Designing a helical minibinder against a Bacteroidota phosphohydrolase

The target is a phosphohydrolase from Bacteroidota; the sequence shown may be only one of its domains.

Target sequence: MILKATEFAANKHRGQFRKGNLNTPYINHPIKVAYILERAGINDEEVLAAAILHDVIEDTDVTYSDIKNIFNERVADVVLEVSDDKELTKDERKDRQVKNAPRLSYEAKLIRIADKICNIQDVCGKDVPDWSYERKYEYLEWAKNVVDQIAGTHEVLENLFYDEHRWGRLKI
Starting binder: MTSSEIYKELSKIEDVLLEIAIEMRKDPNGDPKVMKDILEILLKIKEMKEIVIDRMVEEQNEEEEDQ

Backbone model:
Amino acid sequence: MILKATEFAANKHRGQFRKGNLNTPYINHPIKVAYILERAGINDEEVLAAAILHDVIEDTDVTYSDIKNIFNERVADVVLEVSDDKELTKDERKDRQVKNAPRLSYEAKLIRIADKICNIQDVCGKDVPDWSYERKYEYLEWAKNVVDQIAGTHEVLENLFYDEHRWGRLKI
Amino acid sequence: MTSSEIYKELSKIEDVLLEIAIEMRKDPNGDPKVMKDILEILLKIKEMKEIVIDRMVEEQNEEEEDQ
């Protein structure tokens, strides 16, 4: 399941790149999210596949029905839960992530935490050009506000998140 | 002390040292040798926490296999 999800996501994200100086292929992000989950002891293949697929609805022409038919309903449901509405402004999407976090399924909560770990590592690393200290700090605090809403989900994964948040404060 | 409790206590020490490092970075009179030593201690704590995390993951997997 995981290799099938990776091939599918890599094809759909073709020609997309992470923001930053290195022009990293976008597929590296969902792979890293799935890797963090696995390193935290999460081995459910449907959760790992959903993590690999978590941006395909948001950032490509892939639909919920495509994922349901190619994989299954559980994977499609989880990917849909973590897909932002691109019709909303950036601020509206960020606010919704905080407010809606408690309503996420357990699987979606895991992916949301791992995604914030990855994003903090990128934002606080050397590969985010033109972000001010204030923009990085606001991102750190927003990410913490999201994860705070789902405290009690998974101890190891939450420990990793709060470590990245603390170290991020030093790096910015 | 459990693996979880060890992790939490190491995190408290790490938090204090991170706050000191953040404030020293802002201080033009901050001693570079003291700052270097604080960062080395922080990296050592990070290494210890990685070992403790691996132990916590192993404990999780053992519990799941018994279920």

Every structure and binding call below was computed by structure prediction; none was measured.

1. The first round made three swaps in the binder: Y7D and S11W on helix 1, and L42I on helix 2. Y7 had rested against the target's N159 and hydrogen-bonded to D163. S11 only grazed D163 and R166, while L42 lay against W167. The predicted annotation for the trio was strongly affinity-reducing, so the starting design stayed the template. The model could not place the new side chains reliably. One likely factor is that D7 brings a negative charge towards D163, which is also negative, but the round cannot separate the three swaps.

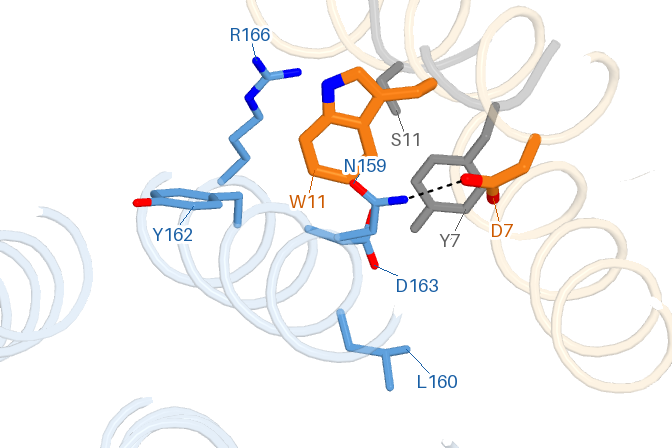
Close-up of Y7D and S11W, with the old side chains in gray, the new ones in orange and target residues including N159, D163 and R166 in blue. Throughout, dashed lines are the polar contacts of just the one model drawn; a bond that most other predictions lack is treated as absent in the text.

2. Next came L42E and M56F, both on helix 2. L42 lay against W167, and M56 against E155 and V156. Evaluated for its effect on binding, the pair drew a neutral predicted call, and the template was kept. E42 still reached W167 and added L170, while F56 held the same two neighbors as M56. Elsewhere, K8 gained a salt bridge to E155, but E14 lost its hydrogen bond to W167 and E19 its salt bridge to R169. Gains and losses may simply have cancelled.

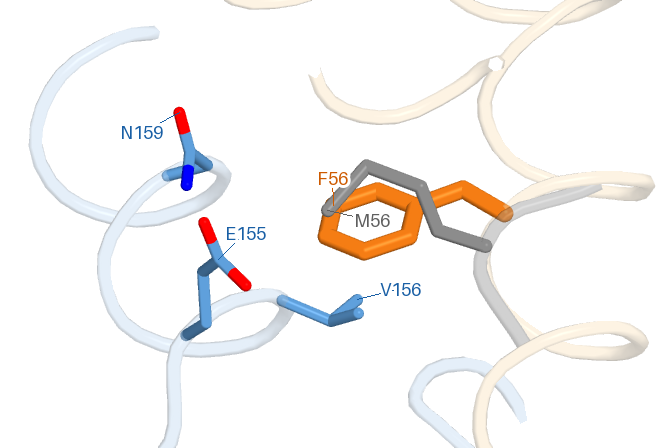
Close-up of M56F beside target residues E155, V156 and N159.

3. The third round was a single swap, D54E, on helix 2. D54 formed a salt bridge with the target's R39. By prediction, the variant was likely on par with the template, which was retained. E54 made no lasting contact with the target, even though it carries the same charge on a slightly longer side chain. The inference is that this salt bridge contributes little to predicted binding by itself.

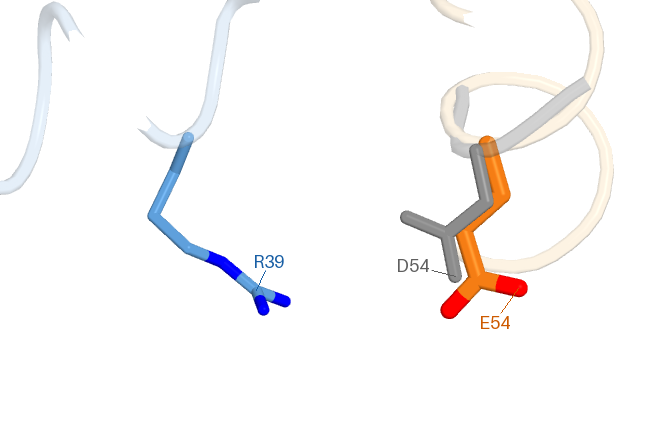
Close-up of D54E beside target residue R39.

4. E19D tested another acid, this time on helix 1, where E19 was paired with R169 in a salt bridge. The predicted annotation for E19D was affinity-neutral, and the template did not change. D19 kept the salt bridge to R169. The shorter acid probably serves as well because the negative charge is what matters opposite an arginine.

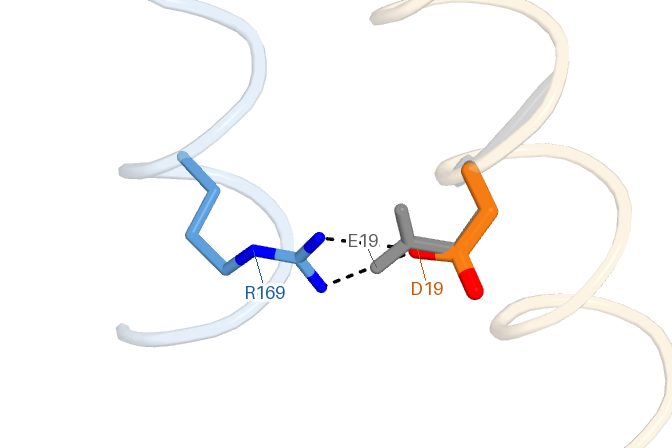
Close-up of E19D beside target residue R169.

5. Two swaps came together here: L18R on helix 1 and K49M on helix 2. L18 sat against R166 and L170. K49 formed a salt bridge with D163, although it also lay near the like-charged R166. The pair was evaluated for its effect on binding, and the predicted call was heavily unfavorable; the template stood. No dependable placement emerged for either new residue. R18 would bring positive charge towards R166 while M49 gives up the charge that paired with D163, so either could plausibly be to blame.

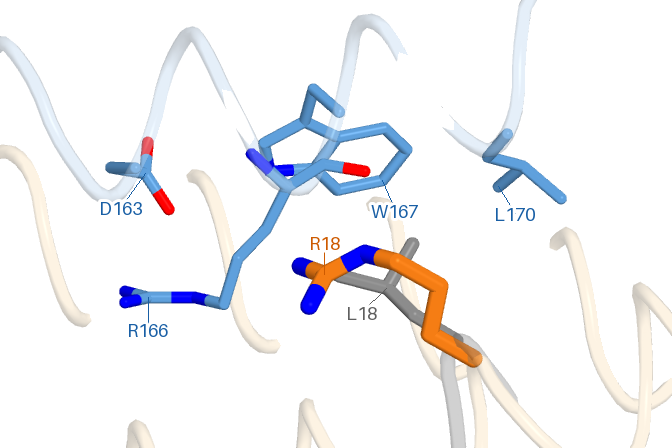
Close-up of L18R beside target residues D163, R166, W167 and L170.

6. M56W returned to helix 2, where M56 rested against E155 and V156. The new binder was likely better than the template, according to the prediction, and it became the new template. W56 kept both neighbors and reached N159 as well. K8 also gained a salt bridge to E155, while S4 lost its hydrogen bond to that residue and K46 drew close to the like-charged K171. Tryptophan's larger aromatic surface probably covers more of the target here than methionine did.

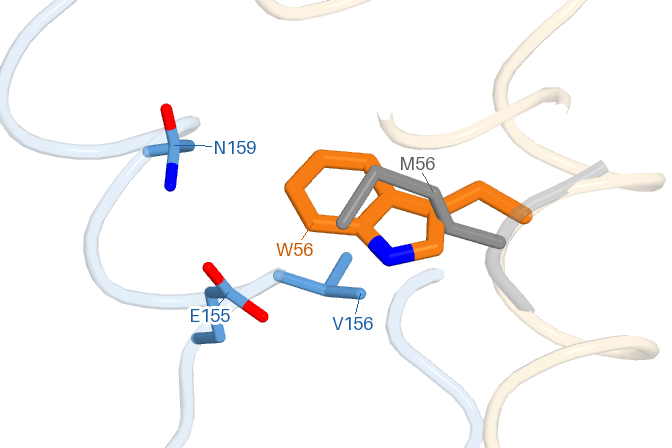
Close-up of M56W beside target residues E155, V156 and N159.

7. On the W56 template, S11N and I22M were made together on helix 1. S11 only skimmed D163 and R166, whereas I22 lay against R169 and L170. The predicted annotation for this pair was affinity-reducing, and the template was kept. N11 formed hydrogen bonds to N159 and R166, and M22 held the same neighbors as isoleucine. However, L18 lost its contact with W167 and E19 its salt bridge to R169. The new polar contacts apparently did not repay those losses.

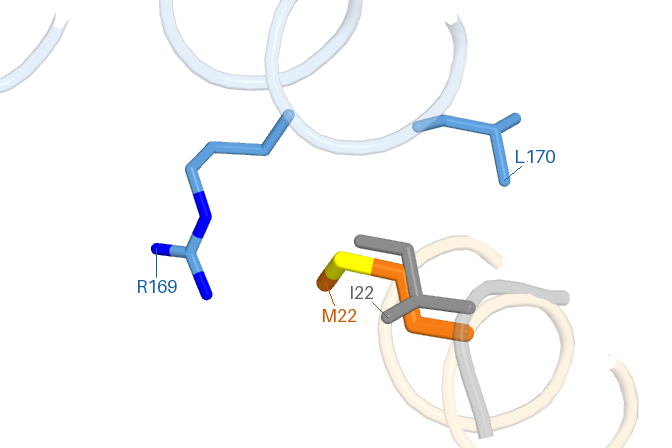
Close-up of I22M beside target residues R169 and L170.

8. The same two positions changed again, as S11R and I22Q. As before, S11 made only light contact with D163 and R166, and I22 covered R169 and L170. Evaluated for its effect on binding, the pair received a strongly unfavorable predicted call, leaving the template in place. R11 was busy: it hydrogen-bonded to N159, formed a salt bridge with D163 and pressed against the like-charged R166. Q22 kept only a slight touch on R169 and L170, and E19 again lost its salt bridge to R169. A polar side chain at 22 is probably a poor match for L170, though R11 may share the blame.

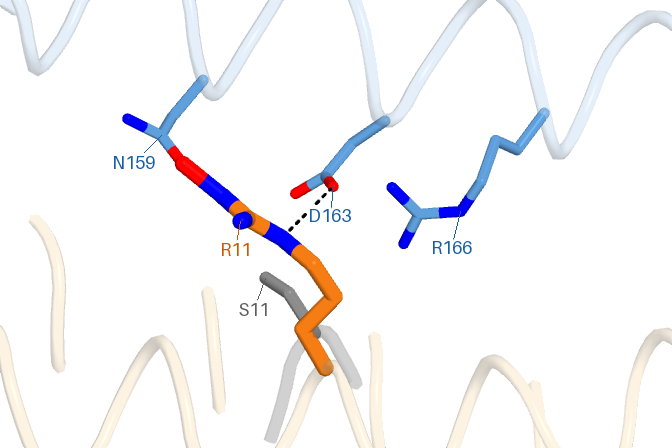
Close-up of S11R beside target residues N159, D163 and R166.

9. I22M was tried again, now with I53Y on helix 2. I22 lay against R169 and L170, and I53 against V156 and L160. This was likely a poorer binder than the template, the model predicted, and the template carried on. M22 kept both of its neighbors, and Y53 kept its own while adding R39. The listed contacts therefore do not explain the drop, and the round cannot say which swap caused it.

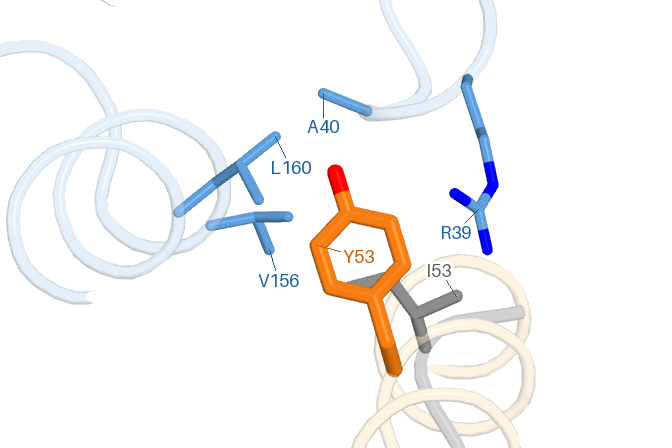
Close-up of I53Y beside target residues R39, A40, V156 and L160.

10. This round combined E14F and D15E on helix 1 with Q60W near the end of helix 2. E14 sat close to the like-charged D163, but also touched and hydrogen-bonded to W167. D15 lay against R166, and Q60 brushed A40, H154 and V156. The predicted annotation for the three was affinity-reducing, and the template held. F14 covered R166 and W167, E15 formed salt bridges with R166 and R169, and W60 found no steady partner. Phenylalanine cannot replace the hydrogen bond from E14 to W167, which may have counted against the set.

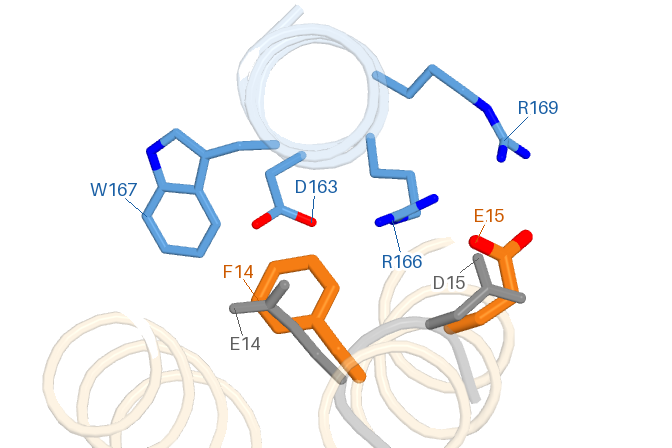
Close-up of E14F and D15E beside target residues D163, R166, W167 and R169.

11. Another trio followed: R25K on helix 1, with I53N and D54P on helix 2. R25's side chain hydrogen-bonded to the backbone of R169, L170 and I172. I53 rested against V156 and L160, and D54 held its salt bridge to R39. The trio was evaluated for its effect on binding, and the predicted call was severely unfavorable, so the template remained. The whole binder shifted on the target. K25 kept its bonds to L170 and I172, but N53 only skimmed N159 and P54 touched nothing steadily. Proline tends to disrupt helices, a likely contributor, though not an isolated one.

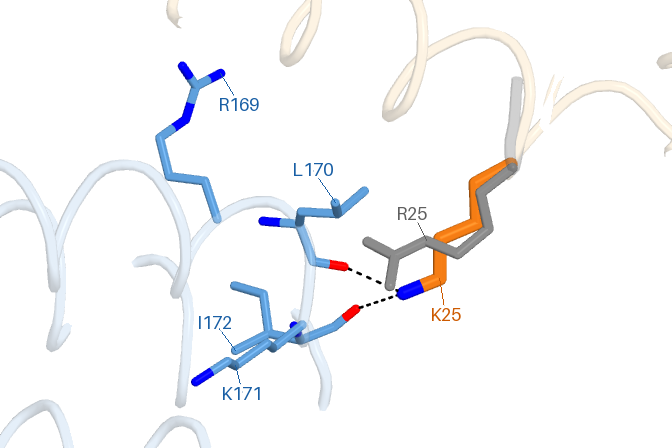
Close-up of R25K beside target residues R169, L170, K171 and I172.

12. S4R on helix 1 was paired with L42A on helix 2. In the W56 template, S4 had no steady contact, and L42 lay against W167. The pair was likely a better binder than the template, again by prediction, and it took over as template. R4 lay along E155 and formed a salt bridge with it, and A42 still touched W167. L43 now met W167 too, while K46 left the neighborhood of K171 for a salt bridge with E164. Placing a positive charge against E155 is a plausible source of the gain, but the swaps were not tested apart.

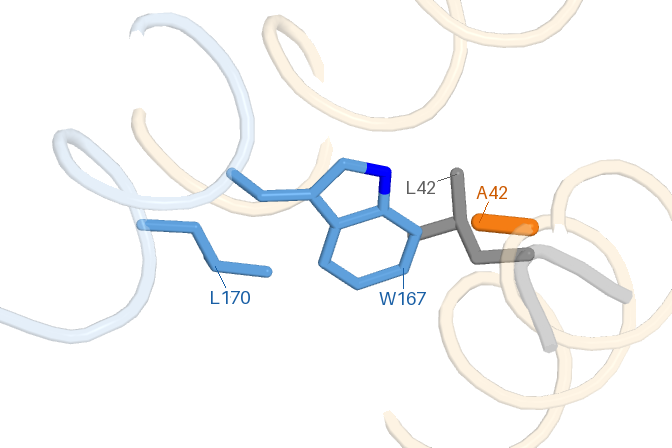
Close-up of L42A beside target residues W167 and L170.

13. A21L on helix 1 and V57T on helix 2 came next. A21 made slight contact with L170, and V57 sat against A40 and V156. The predicted annotation for the pair was affinity-neutral, and the template was unchanged. L21 made fuller contact with L170. T57 stayed against A40 and its side chain hydrogen-bonded to the backbone of R39, but it lost V156. The extra apolar contact at 21 may have been offset by the one lost at 57.

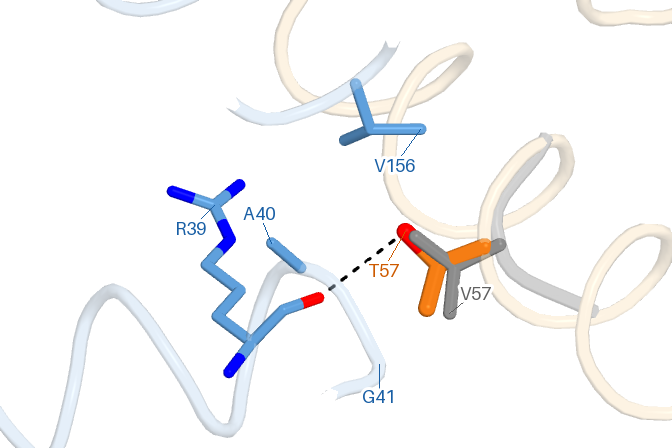
Close-up of V57T beside target residues R39, A40, G41 and V156.

14. R25K reappeared, this time with Q60M and N61L at the end of helix 2. R25 hydrogen-bonded to the backbone of R169, L170 and I172, while Q60 brushed A40 and V156 and N61 merely grazed G41. Evaluated for its effect on binding, the trio drew a favorable predicted call and became the template. K25 kept its bonds to L170 and I172, M60 stayed in light contact, and L61 settled against G41. The added apolar contact at 61 may have helped, but no swap can be credited alone.

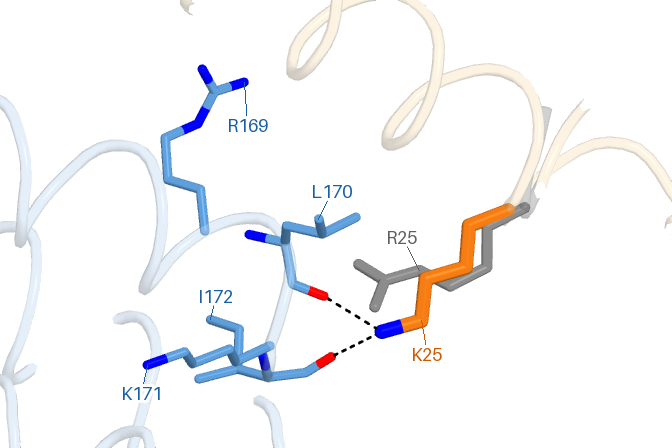
Close-up of R25K beside target residues R169, L170, K171 and I172.

15. K49Y was made alone on helix 2, where K49 formed a salt bridge with D163. The variant was likely a poorer binder than the template, in the model's prediction, and was not carried forward. Y49 touched D163 and hydrogen-bonded to it, and K46 swung over to form its own salt bridge there, but Y7 lost its hydrogen bond to the same residue. Tyrosine is neutral, so it probably cannot match lysine opposite an acid.

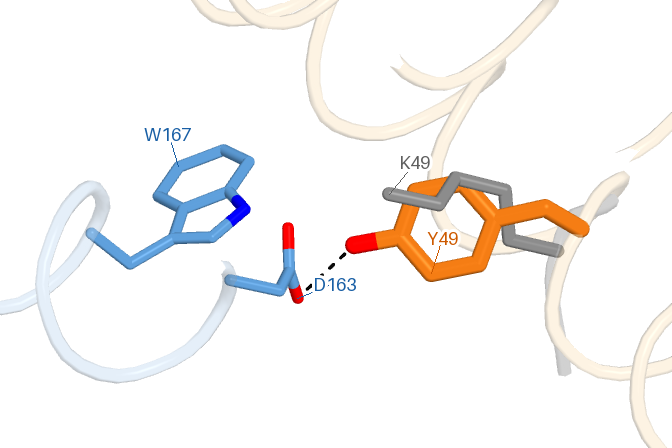
Close-up of K49Y beside target residues D163 and W167.

16. E14Y was another lone swap, on helix 1. E14 touched and hydrogen-bonded to W167 despite sitting near the like-charged D163. The predicted annotation for E14Y was strongly affinity-reducing, and the template stayed. Y14 still lay against W167, but without the hydrogen bond. The harm spread along the helix: E19 lost its salt bridge to R169, and I22 its contacts with R169 and L170. The bulkier ring probably fits poorly here, whatever it gains by leaving D163 without a like-charged neighbor.

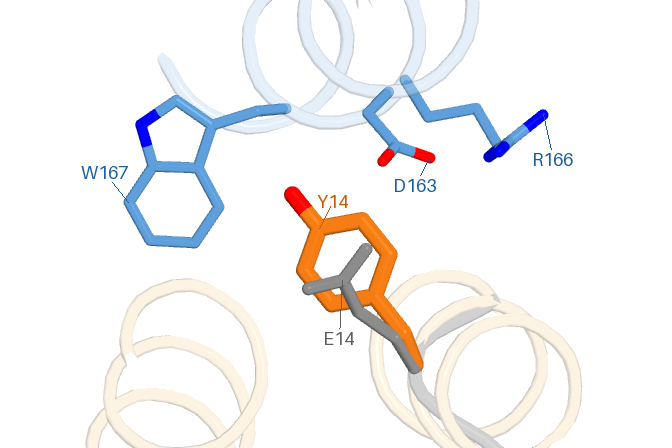
Close-up of E14Y beside target residues D163, R166 and W167.

17. Three swaps came together: Y7Q and I22W on helix 1, and L43M on helix 2. Y7 rested against N159 and hydrogen-bonded to D163, I22 covered R169 and L170, and L43 lay against W167. The set was evaluated for its effect on binding, and the predicted call was unfavorable; the template was kept. Q7 hydrogen-bonded to N159 but lost D163, W22 kept only L170, and M43 still met W167. Salt bridges from K8 to E155 and from E19 to R169 also vanished. Losing the aromatic ring at 7 may have hurt, though the round does not isolate it.

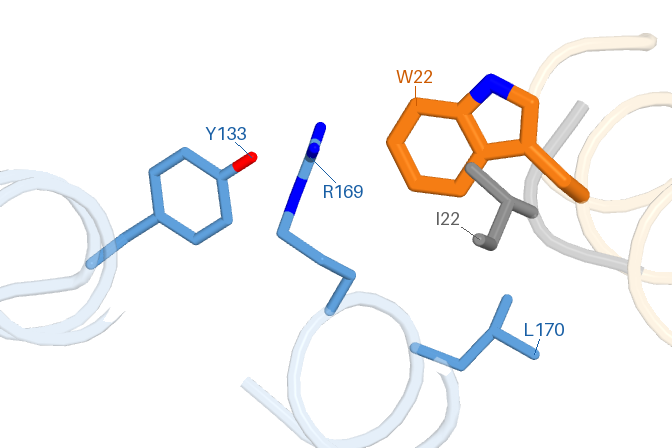
Close-up of I22W beside target residues Y133, R169 and L170.

18. S11T and D15S followed on helix 1. S11 grazed D163, while D15 lay against R166 and formed a salt bridge with it. The pair was likely a better binder than the template, as predicted, and replaced it. T11 lightly touched D163 and R166, and S15 hydrogen-bonded to R166. On paper a salt bridge was traded for a hydrogen bond, so the contacts do not explain the improvement.

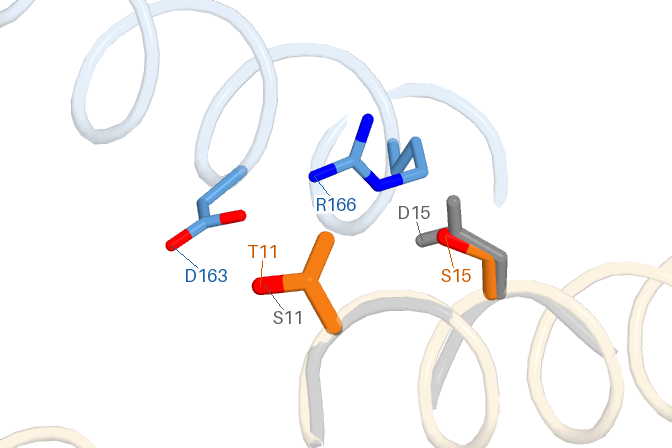
Close-up of S11T and D15S beside target residues D163 and R166.

19. K26R, also on helix 1, changed a residue with no steady target contact. The predicted annotation for K26R was affinity-neutral, and the template was not replaced. R26 formed a hydrogen bond to Y133, which evidently added little to the prediction.

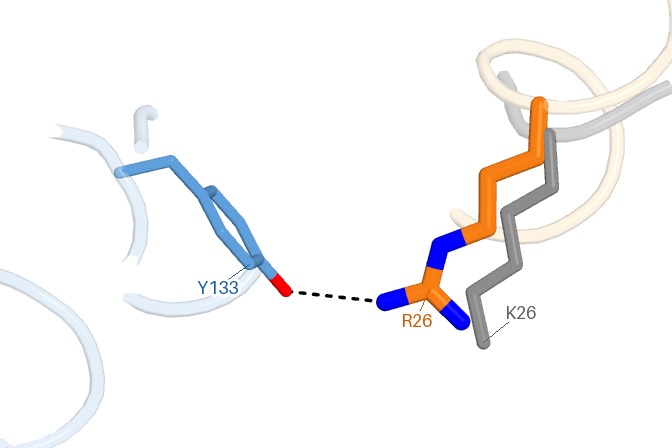
Close-up of K26R beside target residue Y133.

The overall best was therefore the template set by S11T and D15S. It also carries S4R, R25K, L42A, M56W, Q60M and N61L, and its binding is predicted to be far better than that of the starting design.

Final binder: MTSREIYKELTKIESVLLEIAIEMKKDPNGDPKVMKDILEIALKIKEMKEIVIDRWVEEMLEEEEDQ

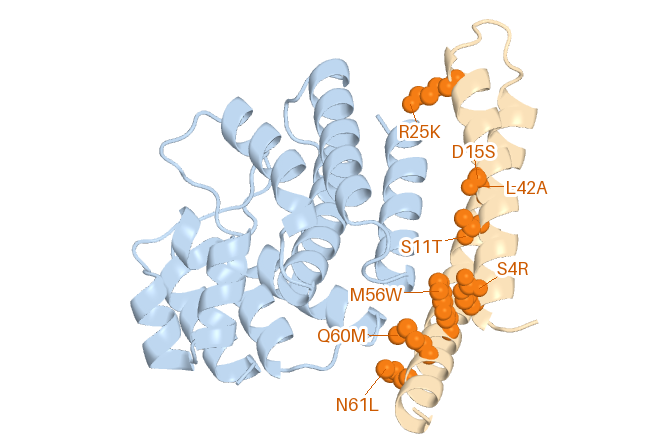
The whole final complex, with the target in pale blue, the binder in pale orange and the side chains that differ from the start as orange spheres.

What this target wants from a binder

The predictions favor two helices that follow the target's surface from E155 to I172, with R39 to G41 at the edge. The clearest lessons come from lone swaps. Position 56 favors a large aromatic, tryptophan, against E155, V156 and N159. Position 49 favors lysine opposite D163. Position 14 favors glutamate beside W167, and an aromatic there is best avoided.

Other lessons are less certain because the swaps came in groups. Positions 18, 22 and 53 seem to want their original apolar residues, leucine, isoleucine and isoleucine, since every replacement tried there belonged to a losing set. Y7 looks worth keeping for the same reason. Arginine at 4, facing E155, and leucine at 61, against G41, both arrived in winning sets. Position 11 seems to prefer something small: threonine was in a winning set, while tryptophan, asparagine and arginine were all in losing ones. Serine at 15 was in that same winning set.

Some positions are forgiving. Either acid serves at 19 opposite R169, and either at 54 near R39. Alanine is acceptable at 42 under W167, and lysine at 25 can still hold the backbone of L170 and I172. The predictions advise against losing positive charge near D163, placing polar residues where the binder meets L170 or V156, and putting proline within helix 2. They also show that an added hydrogen bond is no guarantee of a better design.